# A nanobody interface with the RecR Toprim domain

The target was the Toprim domain of recombination protein RecR from Mycolicibacterium smegmatis.

Target sequence: SLVCVVEEPKDVQAVERTREFRGRYHVLGGALDPLSGIGPEQLRIRELLNRIGERVEGVDVAEVIIATDPNTEGEATATYLVRMLRDIPGLTVTRIASGLP

Starting nanobody: EVQLLESGGGEVQPGGSLRLSCAASGFTSRPLVSSWYRQAPGKQREWVSTIFLGGSTVYAESVKGRFTISRDNAKNTLYLQMSSLRAEDTAVYYCATILIREIGGVIVPGETYWGQGTLVTVKP

All structures and binding effects here were computed, not measured, and should be read as predictions.

## CDR2 and CDR3 along the target's helices

Round 1 changed the binder's leucine 53 to lysine, in CDR2 (numbering is sequential along each chain). The variant was predicted to bind more tightly and became the parent, the design on which further changes were made. Leu53 had only grazed the target's Asn50, whereas Lys53 formed a hydrogen bond with it. A polar side chain probably suited this amide neighbor better than a hydrocarbon did.

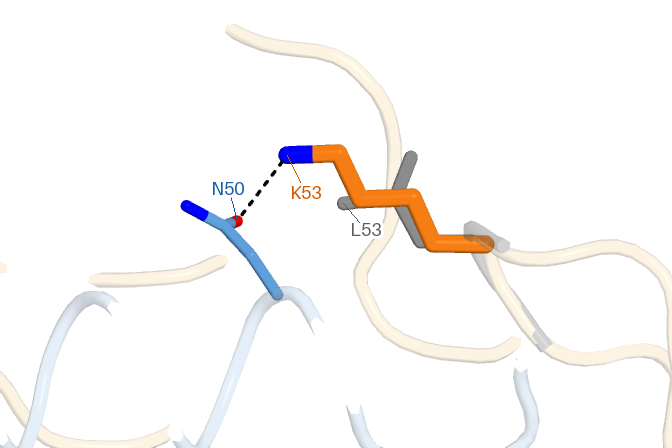
Leucine 53 to lysine, with the old side chain in gray, the new one in orange and the target's Asn50 in blue. The close-ups each come from a single predicted structure, whose polar contacts are dashed; some don't hold up in repeat predictions, and the text doesn't count them.

Round 2 changed isoleucine 107 to leucine, in CDR3. It probably came out behind in the prediction, and the parent was kept. Leu107 preserved the contact with the target's Arg46 and also reached Leu49. However, the binder's Leu32 lost its own contact with Leu49, and Lys53 lost its hydrogen bond, which may have outweighed the local gain.

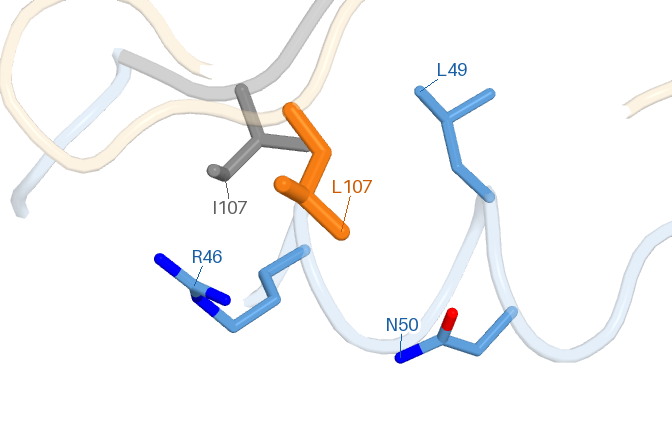
Isoleucine 107 to leucine, with the target's Arg46, Leu49 and Asn50.

Round 3 combined valine 33 to alanine, glycine 104 to aspartate, isoleucine 107 to leucine and valine 108 to isoleucine. This design was expected to be a stronger binder, and all four changes were carried forward. Where Ile107 had rested on the target's Arg46, Leu107 now lay against Ile45, Arg46, Leu49 and Met84, and its backbone formed a hydrogen bond with Tyr80. Ala33 gave up most of valine's contact with the target's Ile88 and Pro89, Asp104 found no lasting partner, and Ile108 stayed peripheral. The accompanying changes may have let leucine settle into this largely hydrophobic patch, but no single change could be credited.

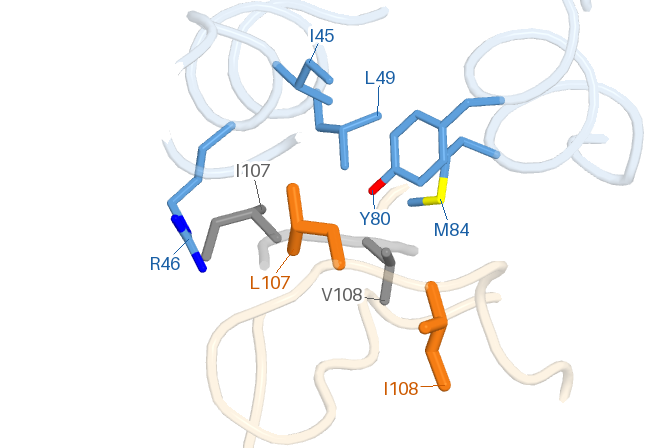
Isoleucine 107 to leucine and valine 108 to isoleucine, with the target's Ile45, Arg46, Leu49, Tyr80 and Met84.

In round 4, isoleucine 108 to glycine left predicted binding about the same, so the parent stayed. Ile108 had only brushed the target's Tyr80 and Met84, and glycine remained marginally in touch with Met84. Removing the whole side chain had little effect, suggesting that it carried little of the interface.

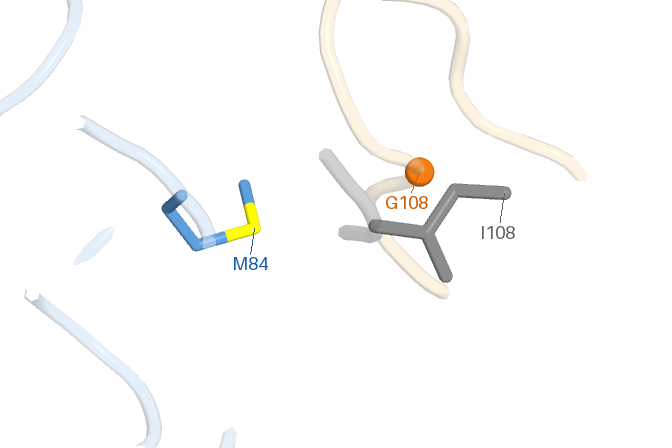
Isoleucine 108 to glycine, beside the target's Met84.

## The CDRs across the target's helices and Pro89 loop

Round 5 changed arginine 30 to asparagine, in CDR1. The variant was predicted to bind more weakly and was set aside. Neither residue held a steady contact with the target. Elsewhere, the binder's Ser56 stopped resting against the target's Val61, but the contacts offered no clear explanation.

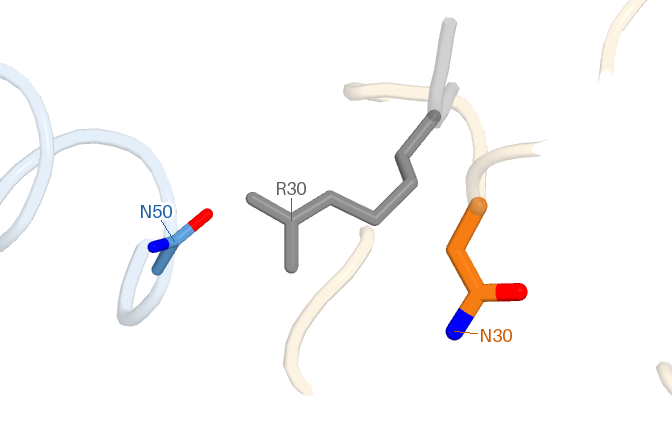
Arginine 30 to asparagine, with the target's Asn50.

With valine 58 to isoleucine, the design in round 6 came out far behind in the prediction. Both side chains lay against the target's Gly90, but the binder's framework residue Trp47 lost its contact with that glycine, and Ser56 lost its hydrogen bond to the target's Val61 backbone. Glycine allows neighbors to approach closely, so even one extra carbon may have pushed the surfaces apart. Valine was retained.

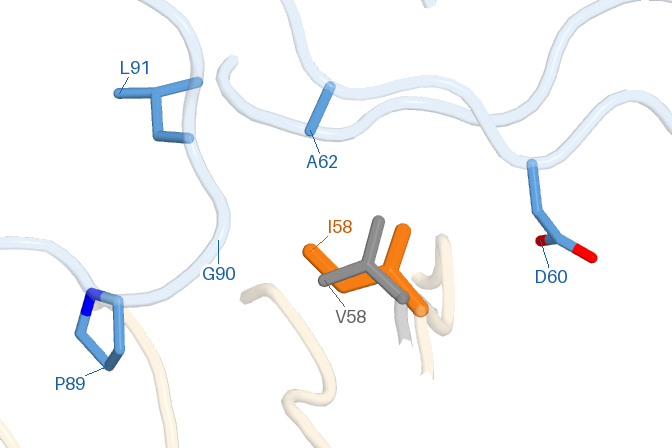
Valine 58 to isoleucine, with the target's Asp60, Ala62, Pro89, Gly90 and Leu91.

Round 7 tried leucine 107 to valine, which was expected to give a weaker binder and was not kept. Val107 still met the target's Arg46 but lost Ile45, Leu49 and Met84, along with the backbone hydrogen bond to Tyr80. Valine is shorter and branches close to the backbone, so it probably could not reach as far into the patch.

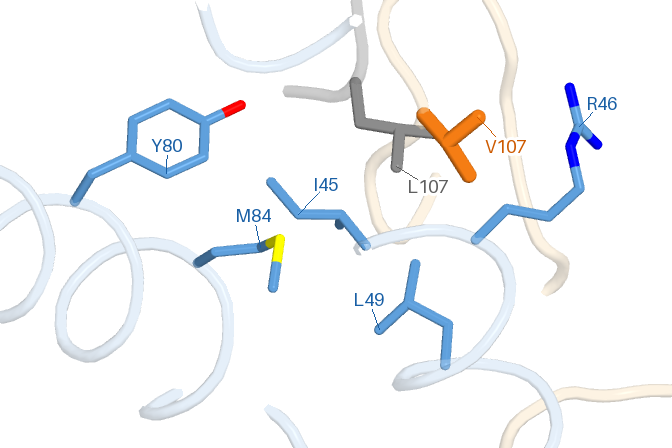
Leucine 107 to valine, with the target's Ile45, Arg46, Leu49, Tyr80 and Met84.

Round 8 changed phenylalanine 52 to tyrosine, in CDR2. The variant was predicted to bind far more weakly and was dropped. The binder's Phe52 had sat among the target's Ile52, Gly53, Ala62, Ile88, Gly90 and Leu91. Tyrosine kept much of this contact and added hydrogen bonds to the target's backbone at Pro89, Gly90 and Leu91, while the binder's Thr50 lost its own bond to Pro89. Burying a hydroxyl means stripping away its water, and in this mostly nonpolar site the new bonds may not have repaid that cost.

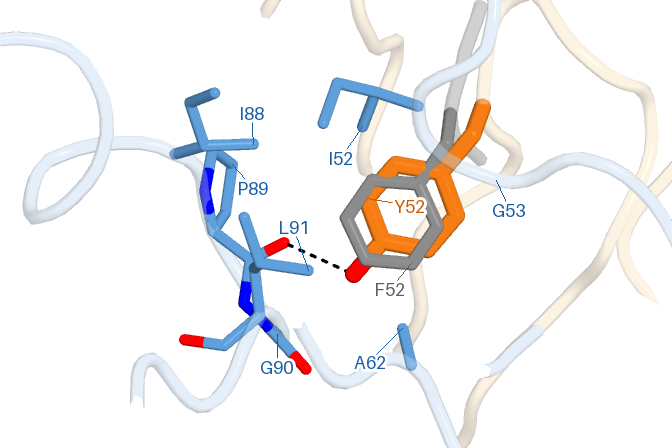
Phenylalanine 52 to tyrosine, among the target's Ile52, Gly53, Ala62 and Ile88 through Leu91.

## CDR2 at the Gly53 and Val61 loops, CDR3 at Arg46 of the target

In round 9, serine 56 to tryptophan came out far behind the parent in the prediction. Ser56 had formed hydrogen bonds to the target's backbone at Gly53 and Val61, bridging separate stretches of loop. Tryptophan kept the main-chain bond to Gly53 and spread over the target's Leu2, Arg55, Val59, Asp60 and Ala62, but the side-chain bonds disappeared. The broader contact apparently could not replace a small, well-placed hydroxyl, and serine stayed.

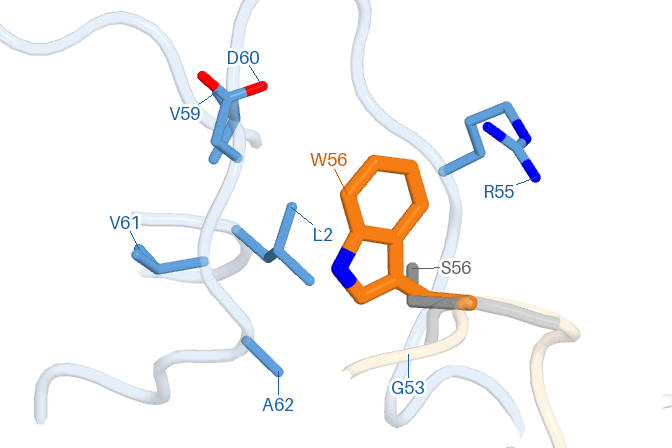
Serine 56 to tryptophan, with the target's Leu2, Gly53, Arg55 and Val59 through Ala62.

Round 10 brought together proline 31 to serine, leucine 32 to isoleucine, lysine 53 to leucine and serine 56 to glycine. The result was expected to be a weaker binder, and none of the changes was kept. Gly56 lost serine's hydrogen bonds. Ile32 held on to the target's Ile88 but not Leu49, which Leu53 now touched along with Asn50. Position 31 had no stable contact in either form. Losing the serine bridge was a plausible cause, although this round did not isolate it.

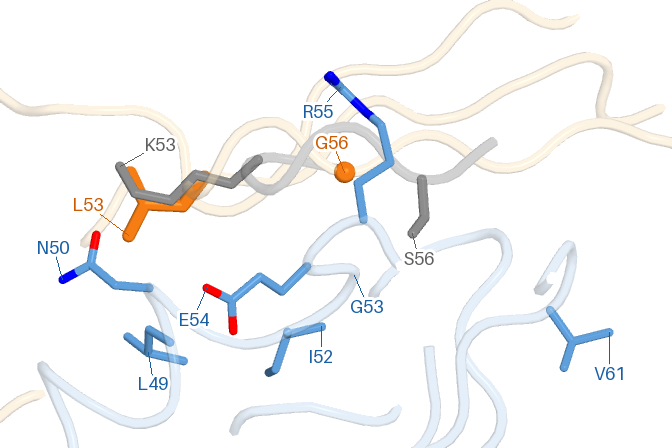
Serine 56 to glycine and lysine 53 to leucine, with target residues including Leu49, Asn50, Gly53 and Val61.

Round 11 changed threonine 50 to phenylalanine, lysine 53 to valine, glycine 55 to asparagine and leucine 107 to tyrosine. This design was predicted to bind far more weakly and was discarded. It could not be placed reliably on the target, so its contacts could not be interpreted. In the parent, Thr50 had bonded to the target's Pro89 backbone and Leu107 had occupied the helical patch. Aromatic rings might have crowded either site.

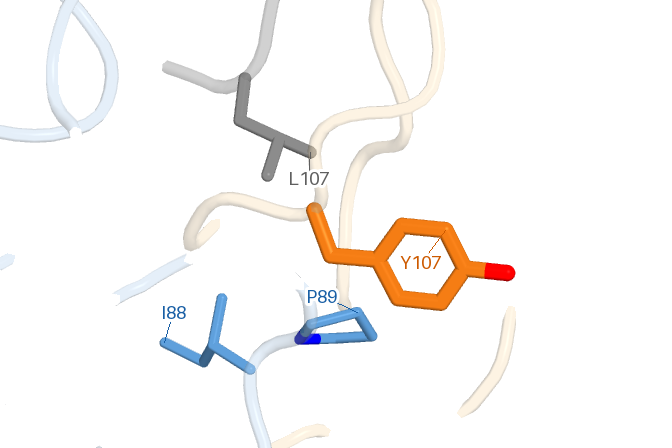
Leucine 107 to tyrosine, with the parent laid onto the new pose and the target's Ile88 and Pro89 drawn.

Leucine 107 to tryptophan, in round 12, came out behind in the prediction and left the parent in place. Trp107 lay against the target's Arg46 and Asn50, without leucine's contacts to Ile45, Leu49 and Met84 or the backbone bond to Tyr80. The indole ring seemed too large for the space that leucine had occupied.

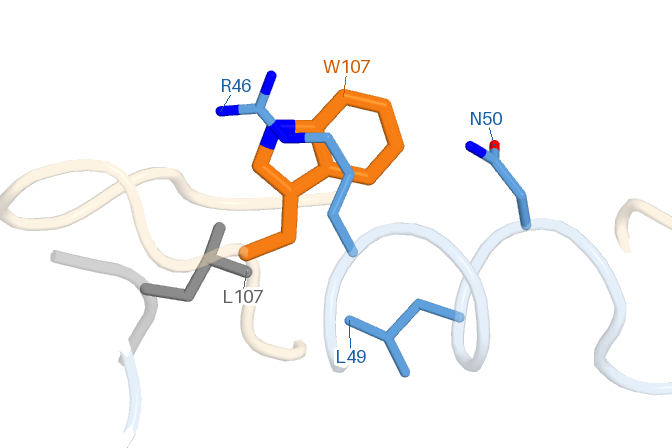
Leucine 107 to tryptophan, with the parent laid onto the new pose beside the target's Arg46, Leu49 and Asn50.

Round 13 changed lysine 53 to glutamine. The variant came out about level in the prediction, and lysine was retained. Glutamine leaned on the target's Asn50, as lysine did in this parent. Both have flexible chains with polar ends, so the positive charge itself appeared unnecessary.

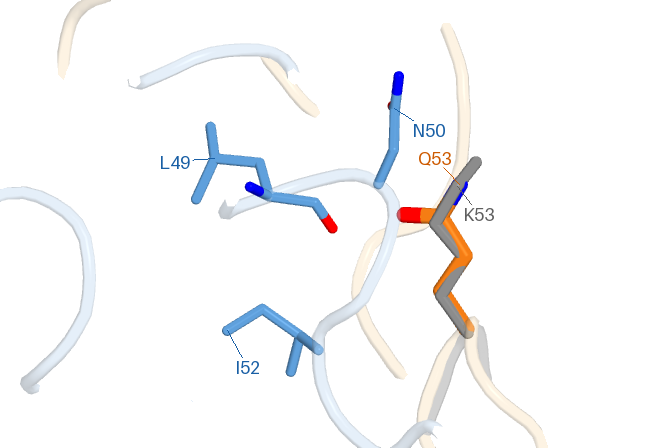
Lysine 53 to glutamine, with the target's Leu49, Asn50 and Ile52.

Round 14 tried serine 56 to phenylalanine, which was expected to make a much weaker binder and was not adopted. The ring touched the target's Ser1, Gly53, Asp60, Val61 and Ala62 but, like tryptophan, lacked serine's side-chain hydrogen bonds. Like charges also drew close, with the binder's Arg30 near the target's Arg46 and the binder's Glu102 near the target's Glu41. The missing bridge, common to both aromatic variants, was a likely cause, and repulsion may have added to it.

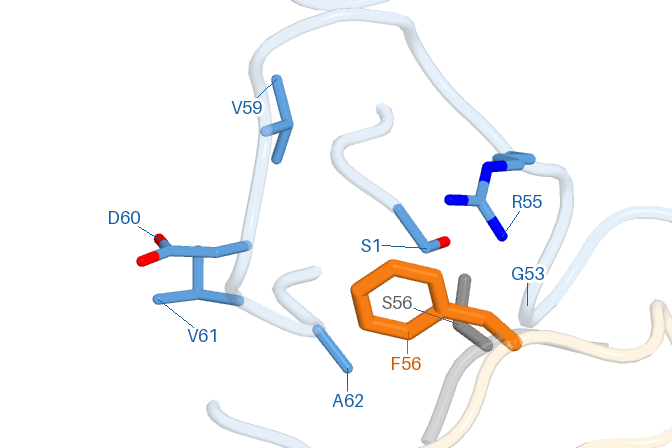
Serine 56 to phenylalanine, with the target's Ser1, Gly53, Arg55 and Val59 through Ala62.

In round 15, the change was lysine 53 to leucine. The variant was predicted to bind more weakly, so lysine stayed. Leucine still contacted the target's Asn50, but the binder's Ser56 lost its hold on the target's Asp60 and Val61, including the hydrogen bond to Val61. Together with rounds 1 and 13, this suggested a preference for a polar residue at binder position 53.

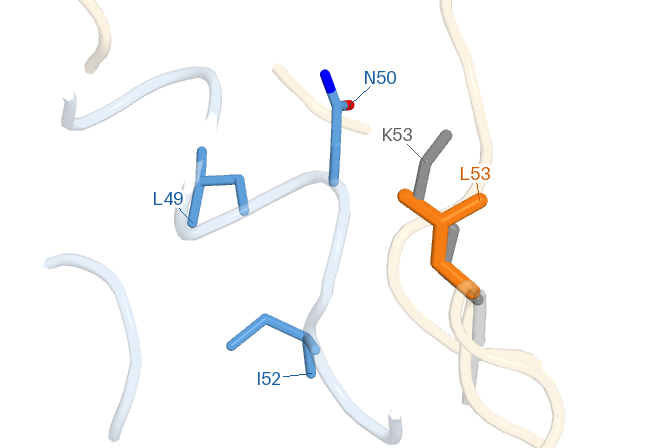
Lysine 53 to leucine, near the target's Leu49, Asn50 and Ile52.

## The center and rim of the CDR2 and CDR3 surface

Round 16 combined glycine 54 to tyrosine, threonine 57 to tyrosine, leucine 107 to tyrosine and isoleucine 108 to alanine. The set came out behind in the prediction and was not carried forward. Tyr54 touched the target's Asn50 but lost glycine's main-chain bond to the target's Ile52, and Tyr107 kept only Arg46 among leucine's partners. Tyr57 gained a hydrogen bond to the target's Arg55, and Ala108 met its Met84. These gains apparently fell short of the losses, though the individual effects could not be separated.

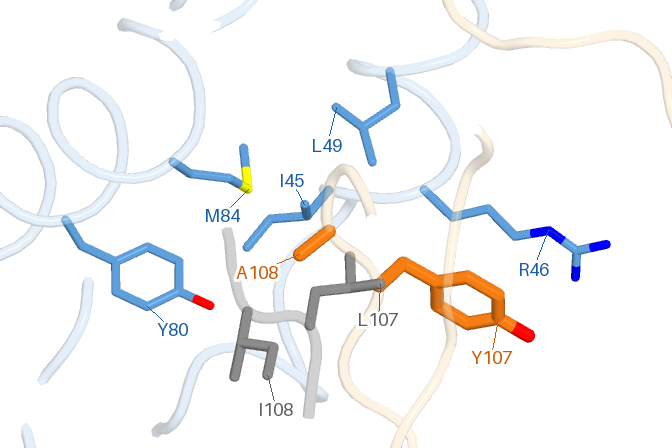
Leucine 107 to tyrosine and isoleucine 108 to alanine, with the target's Ile45, Arg46, Leu49, Tyr80 and Met84.

Round 17 changed phenylalanine 52 to leucine. The variant was predicted to bind slightly more tightly and became the parent. Leu52 kept contact with the target's Ile52, Gly53 and Ala62 but no longer reached Ile88, Gly90 or Leu91. Meanwhile, the binder's Thr57 gained a hydrogen bond to the target's Asp60. A smaller side chain that was still nonpolar may have let CDR2 sit a little more comfortably.

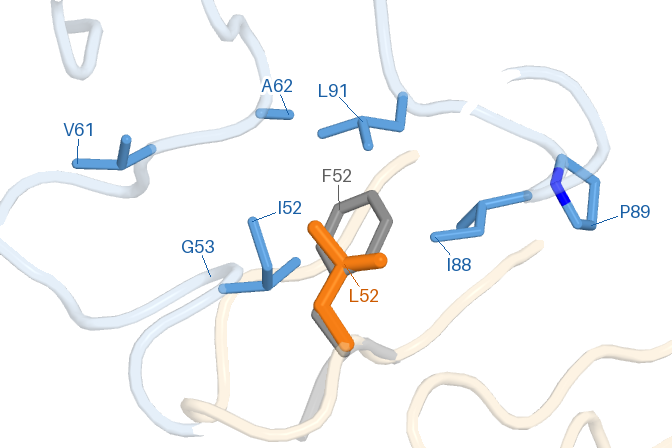
Phenylalanine 52 to leucine, with target residues including Ile52, Gly53, Ala62, Ile88 and Leu91.

Round 18 introduced lysine 53 to glutamine, serine 56 to asparagine, isoleucine 98 to valine and proline 109 to aspartate. This design was expected to be a far weaker binder, and the parent stood. Gln53 formed a hydrogen bond with the target's Asn50, but Asn56 did not reproduce serine's side-chain bonds. Val98 only skimmed the target's Ile88, and Asp109 kept the target's Arg83 while losing Met84. Because glutamine alone had made little difference in an earlier parent, the other changes were the likelier causes.

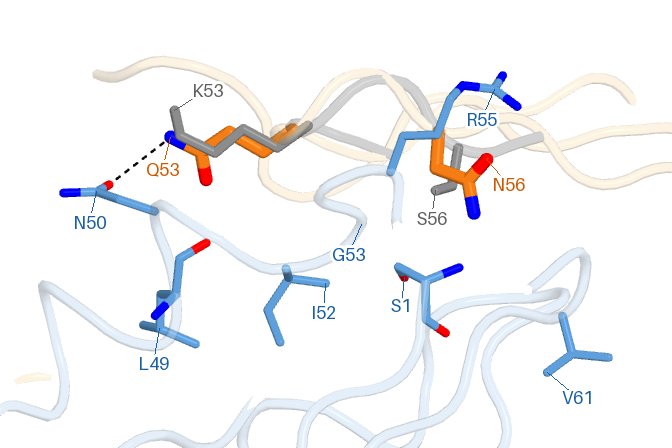
Serine 56 to asparagine and lysine 53 to glutamine, with target residues including Ser1, Asn50, Gly53 and Val61.

In round 19, glycine 105 to phenylalanine left predicted binding essentially unchanged and was not kept. Gly105 had made glancing contact with the target's Glu41 and Arg46, and phenylalanine merely grazed Glu41. The ring apparently found no surface to settle on at this edge of the interface.

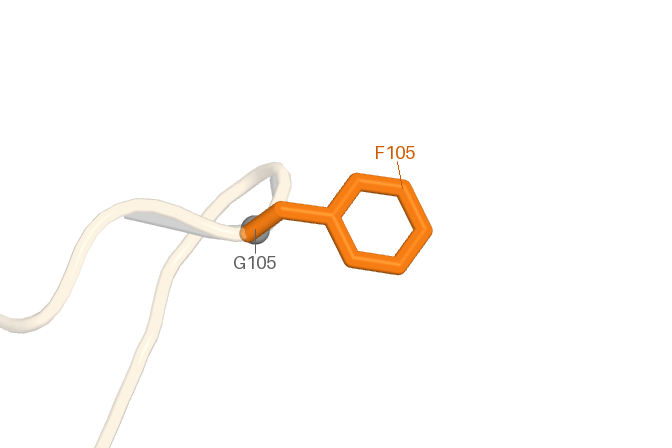
Glycine 105 to phenylalanine, with no target residue close enough to be drawn.

## The whole interface

The best design was the one from round 17, which came out far ahead of the starting nanobody in the prediction and had a confidently modeled interface. It differed from the start by carrying Ala33, Leu52, Lys53, Asp104, Leu107 and Ile108.

Final sequence: EVQLLESGGGEVQPGGSLRLSCAASGFTSRPLASSWYRQAPGKQREWVSTILKGGSTVYAESVKGRFTISRDNAKNTLYLQMSSLRAEDTAVYYCATILIREIDGVLIPGETYWGQGTLVTVKP

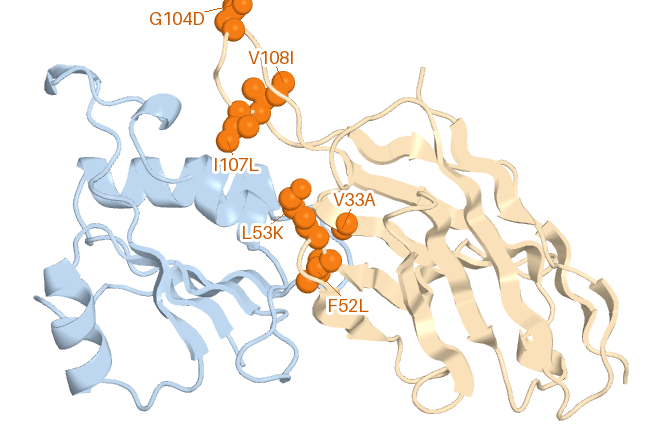
The final complex, with the target in pale blue, the binder in pale orange and the side chains that differ from the start as orange spheres.

Against the target's loops, the predictions favored a compact, closely fitted CDR2. Binder position 56 did best as serine, whose hydroxyl bridged the backbones of the target's Gly53 and Val61. Binder position 52 called for a nonpolar side chain, with leucine slightly ahead of phenylalanine. Position 53 favored a polar one, lysine or glutamine, beside the target's Asn50, and position 58 favored valine against the target's Gly90.

Against the helices, the predictions favored a medium-sized aliphatic side chain at binder position 107, reaching the target's Ile45, Arg46 and Leu49. Leucine did this in company with the other round 3 changes, but showed no advantage over isoleucine alone. Around these positions, the binder's Leu32, Ile98, Ile100 and Pro109 supplied nonpolar contact, Thr50 bonded to the target's Pro89 backbone, and Glu102 formed a salt bridge with the target's Arg46, though none was tested alone. Binder positions 105 and 108 tolerated the single changes tried, while arginine was preferred to asparagine at 30 for no evident reason.

The predictions argued mainly against extra bulk or misplaced polarity in the binder's fitted sites: aromatic rings at 56 or 107, a hydroxyl on the ring at 52, isoleucine at 58 and leucine at 53. They also disfavored shortening 107 to valine. On this surface, they favored side chains of matching size and chemistry over those that simply touched more of the target.